Engineer: What is the target, and where is the site?

Analyst: It is a YhcH/YjgK/YiaL family protein, possibly a single domain of it. The site spans helices, strands and neighbouring loops. All structures and outcomes here are computed, and none has been checked by experiment.

Engineer: The target sequence is: MIVSSLQAWPAQQAAFHPAIRQALAFIASQDFQRFAPGKIDLIPGKLFCLLQEMESVPFAQARPESHKQFIDIQYLISGEERMGVSRAESGCPRVTEDRTPQQDILFWHVEDEETQITLKPGMFAVFFPQDIHRPCCHPRDGERQHIRKAVMKIDRALLEEGL

The starting nanobody, numbered sequentially along its chain, is: EVQLQASGGGFVQPGGSLRLSCAASGATLDDSSVGWFRQAPGKEREFVSAILSLDGPLHYYADSVKGRFTISRDNSKNTVYLQMNSLRAEDTATYYCAWKDLLRPGTGYEYWGQGTQVTVSS

Predicted structure:
């Protein structure tokens, strides 16, 4: 998992894989104020952006999830979003639903205390396949947010080919 | 107005090589995605390779062509190339290049070249 912002990212570029830099450069080039929710393909089925709008939910109602095929870059456009984060390799979380290969998503049960992050506008998080994340949570209990975010989906094979 | 000219197809024996060219006019290769696609008779069009140019070039290949095909660009000629080596009968198809401006909103590739035929047969 990587947590940063578009303001900080240019000074940090050497720490990012070229495929991640391409996706962040795309995000930085966009005026998301002009976009409706939808999908933008950079490479069909391999590298794309999902522009999403949603209402946040209580932390306990959100489902911890992960992805096997795609790396996520979740960039917050407006609102505030809290996320819980857990390690799949720790052995404590359990898969409760596997929708692969038709949908690239697994759902988890997490009993242990989660690391919590809060994204504000201009911040982003990168989630690799082992990064279990509980998305779309109220930033503070009872504080519903209208969230707009861009989710870049990067086929993990793009990181393997660029090496 | 964007126009794409695909060329370089032909007849080759298995194990042979071809280089396809996609010359663009009215478009820049910077801040773009250029893809190669192919369609065999009776089959759906499939992705072959793409080059993205937002933060330097990023190259991607379908699994079926990895290690045999190489995509490249020449900005001085405004042209994208697909070098196809170790060709197989299964590579027989009409090849299409396509272009998308990555700085504009929208889905899919916006502009498509005319196809160029590749035939691999003994």
């Amino acid at each position: 998992m990587i947590v940063s912002s578009l303001q900080a990212w240019p000074a940090q570029q050497a720490a990012f894989h070229p495929a991640i830099r391409q996706a962040l450069a795309f995000i930085a080039s966009q005026d998301f104020q002009r976009f409706a929710p939808g999908k933008i393909d950079l490479i069909p089925g391999k590298l794309f952006c999902l522009l999403q709008e949603m209402e946040s939910v209580p932390f306990a109602q959100a489902r911890p999830e992960s992805h096997k095929q795609f790396i996520d870059i979740q960039y917050l456009i407006s609102g505030e979003e809290r996320m819980g984060v857990s390690r799949a390799e720790s052995g404590c979380p359990r898969v409760t639903e596997d929708r692969t290969p038709q949908q690239d998503i697994l759902f988890w049960h997490v009993e242990d205390e989660e690391t919590q992050i809060t994204l504000k506008p201009g911040m982003f998080a990168v989630f690799f396949p082992q990064d279990i994340h509980r998305p779309c949570c109220h930033p503070r209990d009872g504080e519903r947010q209208h969230i707009r975010k861009a989710v870049m989906k990067i086929d993990r094979a793009l990181l393997e080919e660029g090496l | 107005e964007v126009q794409l000219q695909a060329s370089g197809g032909g007849f080759v024996q298995p194990g042979g090589s071809l280089r396809l060219s996609c010359a663009a006019s009215g478009a820049t290769l910077d801040d773009s995605s250029v893809g190669w696609f192919r369609q065999a008779p009776g089959k759906e069009r499939e992705f072959v390779s793409a080059i993205l140019s937002l933060d330097g070039p990023l190259h991607y290949y379908a699994d079926s062509v990895k290690g045999r095909f190489t995509i490249s660009r020449d900005n001085s000629k405004n042209t994208v190339y697909l070098q196809m080596n170790s060709l197989r009968a299964e590579d027989t198809a009409t090849y299409y290049c396509a272009w998308k401006d990555l700085l504009r909103p929208g889905t899919g590739y916006e502009y498509w070249g005319q196809g160029t035929q590749v035939t691999v047969s003994s």

Analyst: That design has no reliably predicted pose. It serves as our reference, the best design so far, and each round modifies whichever design holds that place.

Engineer: The first round changes the binder's leucine 54 to phenylalanine in CDR2 and leucine 102 to proline in CDR3. What happens?

Analyst: Predicted affinity is lower. Neither design settles into a dependable pose, so contacts offer no explanation, and the two changes cannot be judged separately.

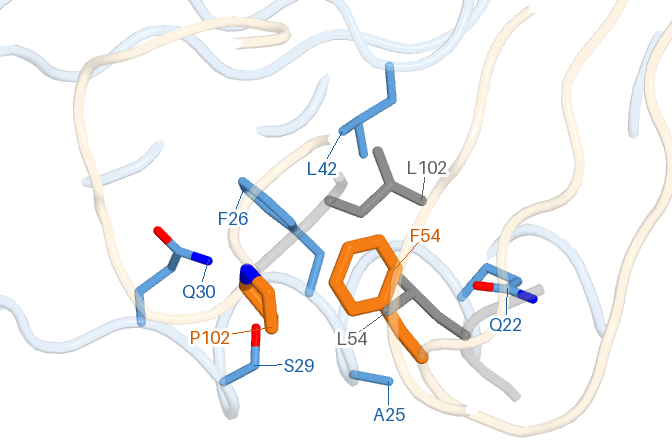
Leucine 54 to phenylalanine and leucine 102 to proline, with old side chains gray, new ones orange, and target residues including Gln22, Phe26 and Gln30 blue. In every panel, a dashed line is a polar contact in that particular model; the description keeps to bonds found in a majority of the models.

Engineer: What about leucine 102 to tryptophan alone?

Analyst: It is inferior by the score. The large aromatic ring leaves the pose just as uncertain, and the starting design stays the reference.

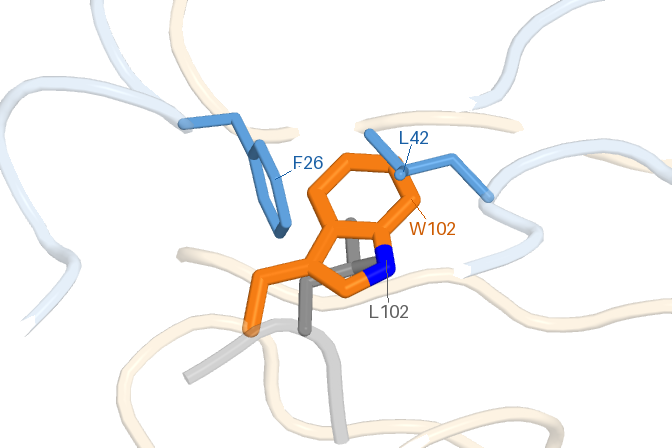
Leucine 102 to tryptophan, with target Phe26 and Leu42.

Engineer: And proline 105 to arginine, also in CDR3?

Analyst: Predicted affinity is higher, making this the new reference. A credible pose appears, with Arg105 against the target's Ile40. Arginine's long hydrocarbon stem can cover a nonpolar side chain, and removing proline may also free the loop to fit.

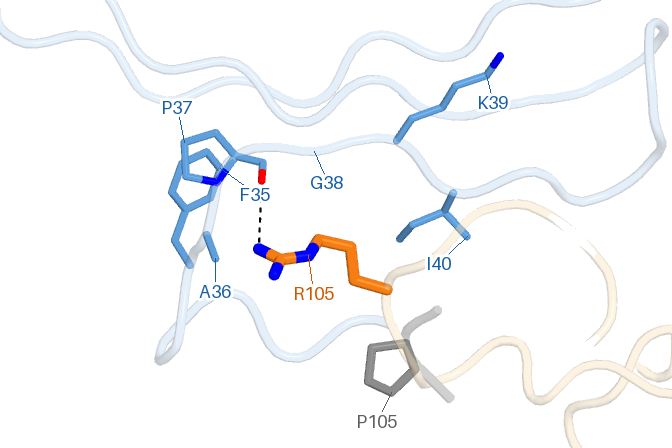
Proline 105 to arginine, with the target stretch from Phe35 to Ile40.

Engineer: How does threonine 107 to aspartate fare in that loop?

Analyst: By the score, it is inferior. Thr107 rests against the target's Lys39 and Asp41, whereas aspartate brings a negative charge close to Asp41, probably causing repulsion. Elsewhere, the binder's Phe47 shifts from target Pro44 to Lys46, and its Ala50 and Leu58 gain contacts, without making up the loss.

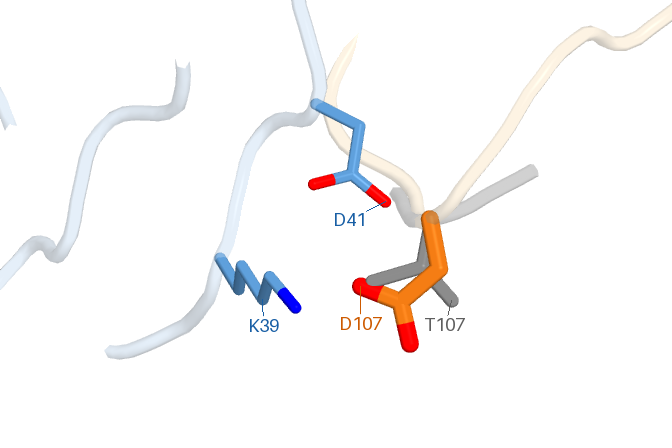
Threonine 107 to aspartate, with target Lys39 and Asp41.

Engineer: What does lysine 100 to valine do in CDR3?

Analyst: It lowers predicted affinity. Lys100 lies against the target's Asp41, and with valine the pose becomes unreliable. A short, purely nonpolar side chain may be a poor neighbour for that acid.

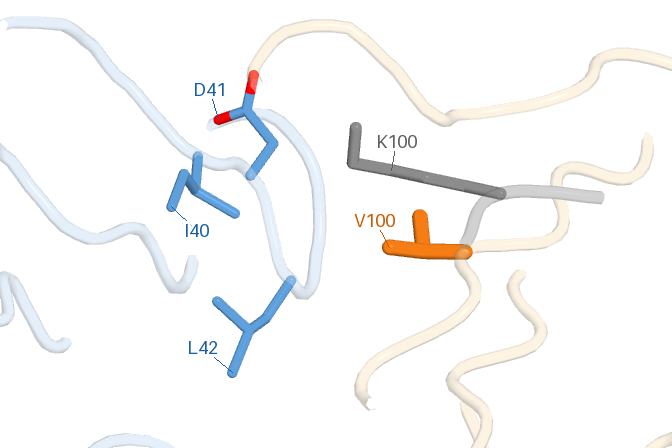
Lysine 100 to valine, with target Ile40, Asp41 and Leu42.

Engineer: Suppose we change arginine 105 to glutamate.

Analyst: Predicted affinity is much lower. The arginine's contact with target Ile40 gives way to no clear pose at all. Glutamate is shorter and oppositely charged, and either difference could matter, so Arg105 stays.

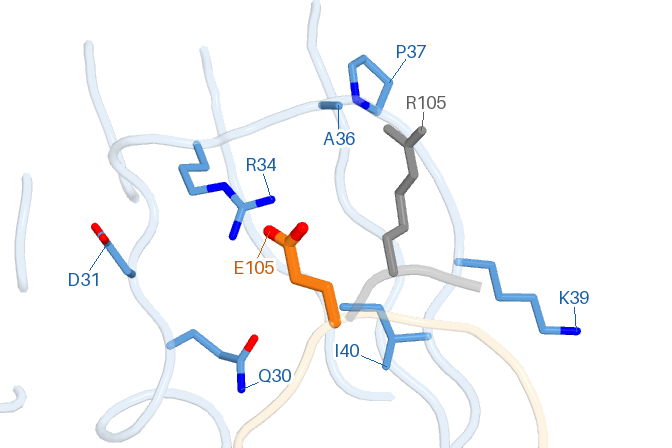
Arginine 105 to glutamate, with target residues including Asp31, Arg34 and Ile40.

Engineer: In CDR2, what about proline 57 to lysine?

Analyst: That variant is inferior by the score. Pro57 has no consistent contact with the target, yet replacing it unsettles the pose. Contacts don't explain this, though proline's rigid ring may help shape the loop.

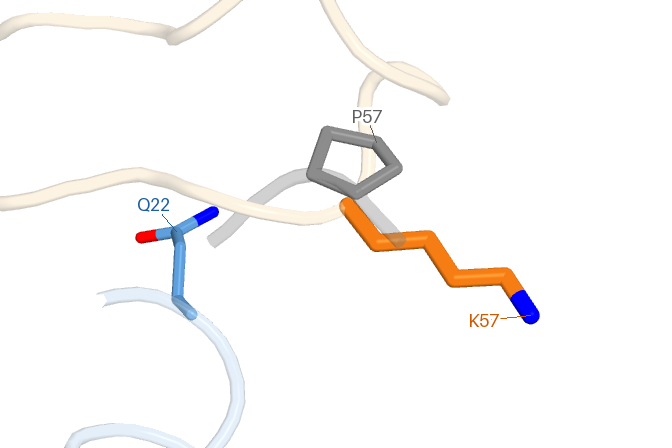
Proline 57 to lysine, superimposed on the reference pose, with target Gln22.

Engineer: The next round pairs aspartate 55 to asparagine in CDR2 with threonine 107 to arginine in CDR3.

Analyst: Predicted affinity is much higher, and both changes enter the reference. Asp55 only grazes the target's Ala25, while neutral Asn55 sits against it. Where Thr107 meets target Lys39 and Asp41, Arg107 lies along Lys39 despite their shared positive charge.

Engineer: Does anything else move?

Analyst: The binder's Leu52 gains a backbone hydrogen bond to target Gln22, its Leu54 trades packing on Gln22 for such a bond, and its Leu58 reaches target Pro18. A better-seated CDR2 may account for the gain, but neither change can take the credit alone.

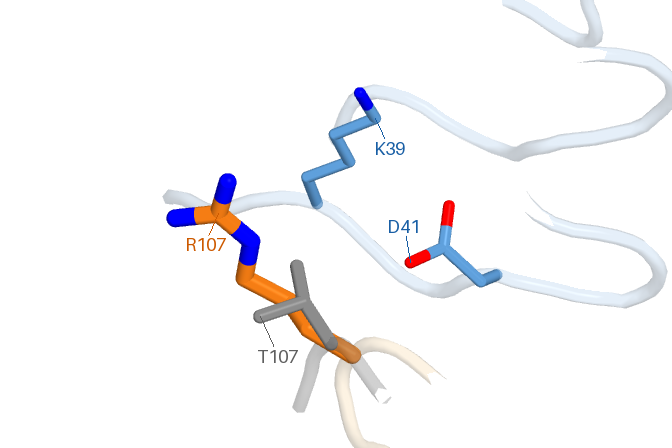
Threonine 107 to arginine, with target Lys39 and Asp41.

Engineer: What follows from serine 33 to isoleucine in CDR1?

Analyst: The design is far inferior by the score. Ser33 hydrogen-bonds to the backbone of target Leu42, while isoleucine, lacking a hydroxyl, can only lean on that residue. The binder's Leu52 and Tyr60 also lose their hydrogen bonds to target Gln22, and its Asn55 leaves Ala25. Although binder Phe37 and Arg105 gain contacts, the added bulk seems to disturb the fit.

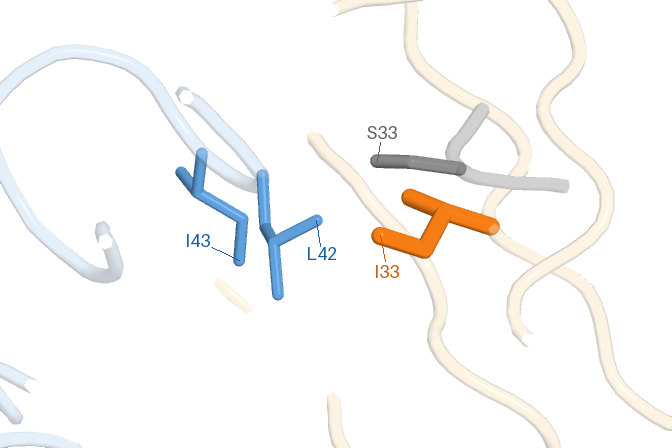
Serine 33 to isoleucine, with target Leu42 and Ile43.

Engineer: And leucine 52 to glutamine in CDR2?

Analyst: Predicted affinity ends up much lower. Besides its backbone bond, Leu52 nestles against the target's Gln22, Leu42 and Ile43. With glutamine there is no trustworthy pose, plausibly because a polar amide suits this largely greasy patch poorly.

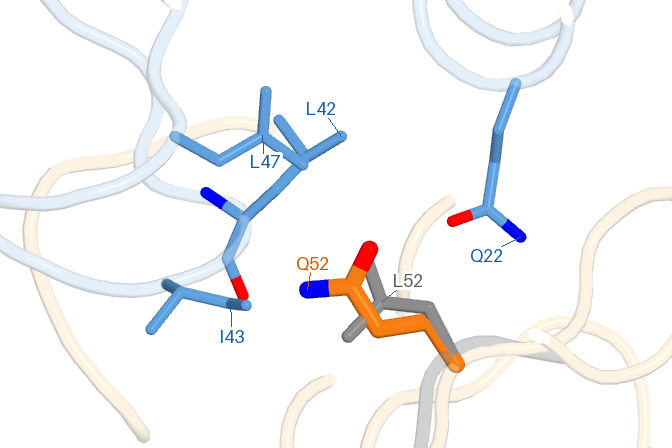
Leucine 52 to glutamine, overlaid on the reference pose, with target Gln22, Leu42, Ile43 and Leu47.

Engineer: What about the smaller option, leucine 52 to threonine?

Analyst: It too is far inferior by the score, and the pose is again undefined. Threonine is shorter and partly polar, so it probably cannot fill the space leucine occupies beside target Leu42 and Ile43.

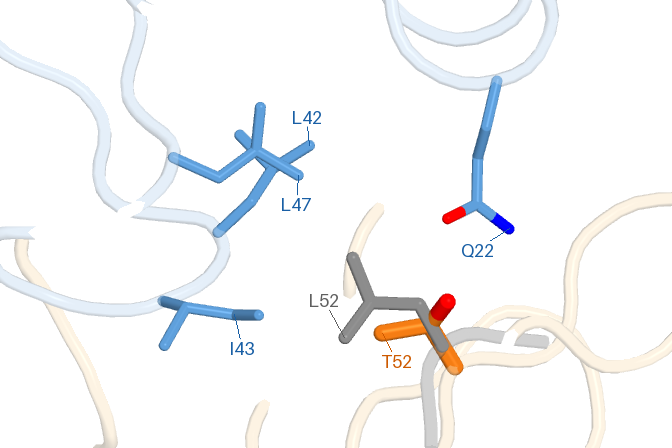
Leucine 52 to threonine, placed on the reference pose, with target Gln22, Leu42, Ile43 and Leu47.

Engineer: Now take leucine 58 to valine in CDR2, together with arginine 107 to tyrosine.

Analyst: The pair gives lower predicted affinity. Leu58 covers the target's Pro18, Ala19 and Gln22, but the shorter valine reaches only Gln22. Tyr107 merely brushes target Ala36 and Lys39, where arginine lies firmly along Lys39. The binder's Arg105 also leaves target Ile40 and Leu51, while its Asn55 and Tyr60 gain contacts. Either change could be responsible.

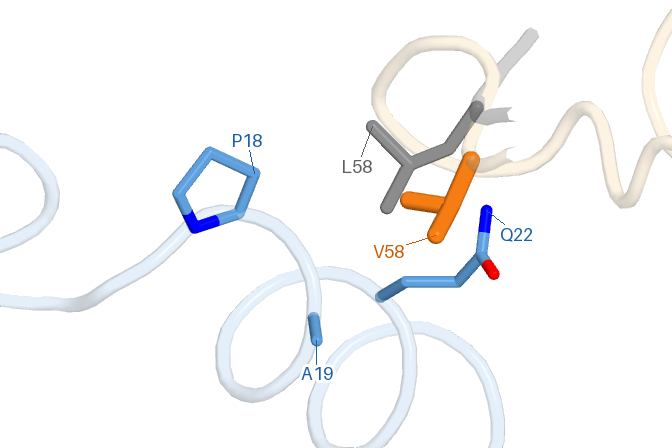
Leucine 58 to valine, with target Pro18, Ala19 and Gln22.

Engineer: How does leucine 58 to histidine do by itself?

Analyst: The score rates it inferior. His58 touches and hydrogen-bonds to target Gln22 but gives up Pro18 and Ala19. The binder's Tyr60 loses its own bond to Gln22, and its Asp63 comes near the similarly charged target Glu161. Leucine's nonpolar reach appears to be worth more than the new bond.

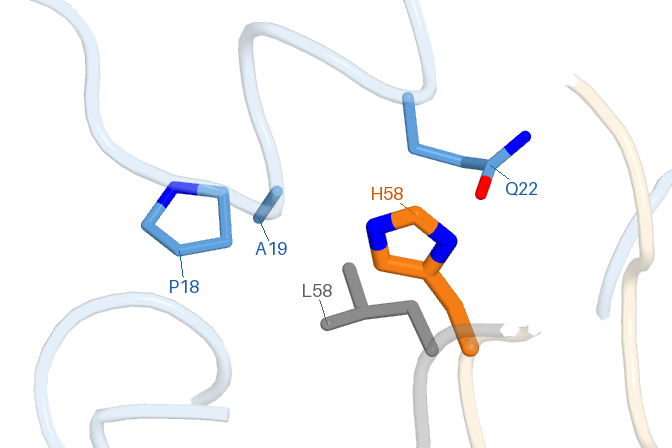
Leucine 58 to histidine, with target Pro18, Ala19 and Gln22.

Engineer: What about leucine 52 to tyrosine with tyrosine 109 to isoleucine in CDR3?

Analyst: Predicted affinity is far lower. In the reference, Leu52 fits against target Gln22, Leu42 and Ile43, and Tyr109 against target Pro44, but the variant has no dependable pose. Tyrosine may be too bulky at 52, though the change at 109 could contribute as well.

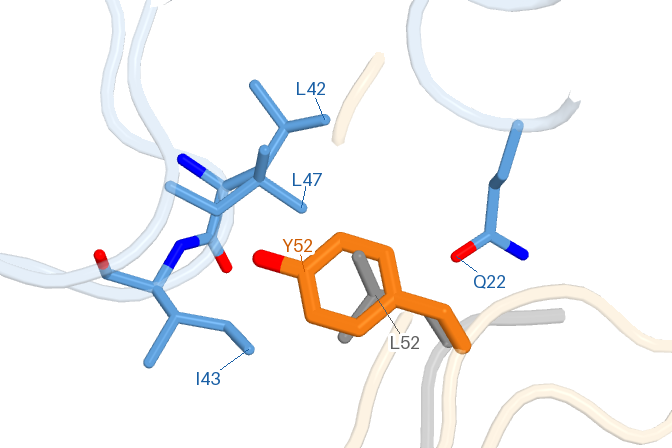
Leucine 52 to tyrosine, superimposed on the reference pose, with target Gln22, Leu42, Ile43 and Leu47.

Engineer: And lysine 100 to histidine?

Analyst: It is superior by the score and becomes the reference. Lys100 presses on target Asp41, whereas His100 only skims Ile40, Asp41 and Leu42, so its own contacts hardly explain the gain. Elsewhere, binder Phe37 meets target Pro44 and binder Leu102 meets Phe26, while Arg105 moves from Ile40 and Leu51 toward the target's Arg34. A compact polar ring may let CDR3 settle differently, in a way valine does not.

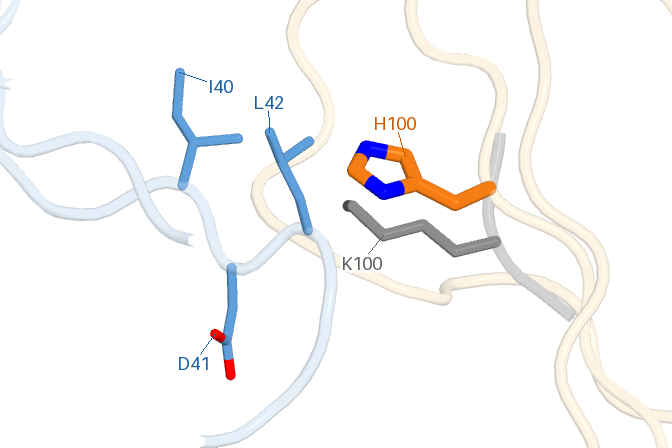
Lysine 100 to histidine, with target Ile40, Asp41 and Leu42.

Engineer: Which design is best overall?

Analyst: That one, which carries aspartate 55 to asparagine, lysine 100 to histidine, proline 105 to arginine and threonine 107 to arginine. Its predicted affinity is much higher than the starting design's, and its interface is modelled with confidence.

Its sequence is: EVQLQASGGGFVQPGGSLRLSCAASGATLDDSSVGWFRQAPGKEREFVSAILSLNGPLHYYADSVKGRFTISRDNSKNTVYLQMNSLRAEDTATYYCAWHDLLRRGRGYEYWGQGTQVTVSS

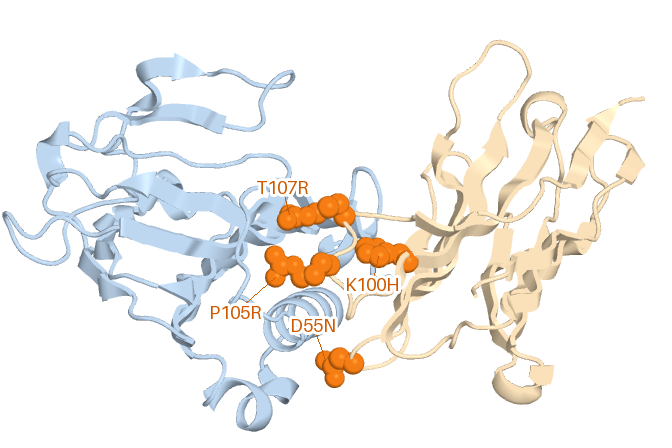
The final complex, with the target pale blue, the binder pale orange, and side chains that differ from the start as orange spheres.

Engineer: So what does this target want from a binder?

Analyst: The predictions favor a CDR2 fitted closely around target Gln22, which hydrogen-bonds to the backbone of binder Leu52, Leu54 and Gly56, and to framework Tyr60. Nonpolar contacts surround it: Leu52 on target Ile43, Leu54 on Ala25 and Phe26, and Leu58 on Pro18 and Leu163. Neutral Asn55 also lies against Ala25.

In the framework, aromatic Phe37 and Phe47 cover target Pro44, while Asp63 and Lys66 form salt bridges with target Lys46 and Glu161, respectively.

In CDR3, the predictions favor histidine at 100, leucine at 102 against target Phe26, and long side chains that can reach the target's backbone. Arg105 hydrogen-bonds to the backbone of Arg34 despite their like charges, Arg107 to that of Ala36, and Tyr109 to that of Leu42. Arg107 also covers target Ile40 and pairs backbone to backbone with Asp41.

Engineer: And what should a design avoid?

Analyst: On the binder, the predictions argue against acids at 105 or 107, valine at 100, and polar replacements for Leu52 or Leu58. They also favor keeping Pro57 and the small, polar Ser33, since even a residue with little direct contact may help hold the others in place.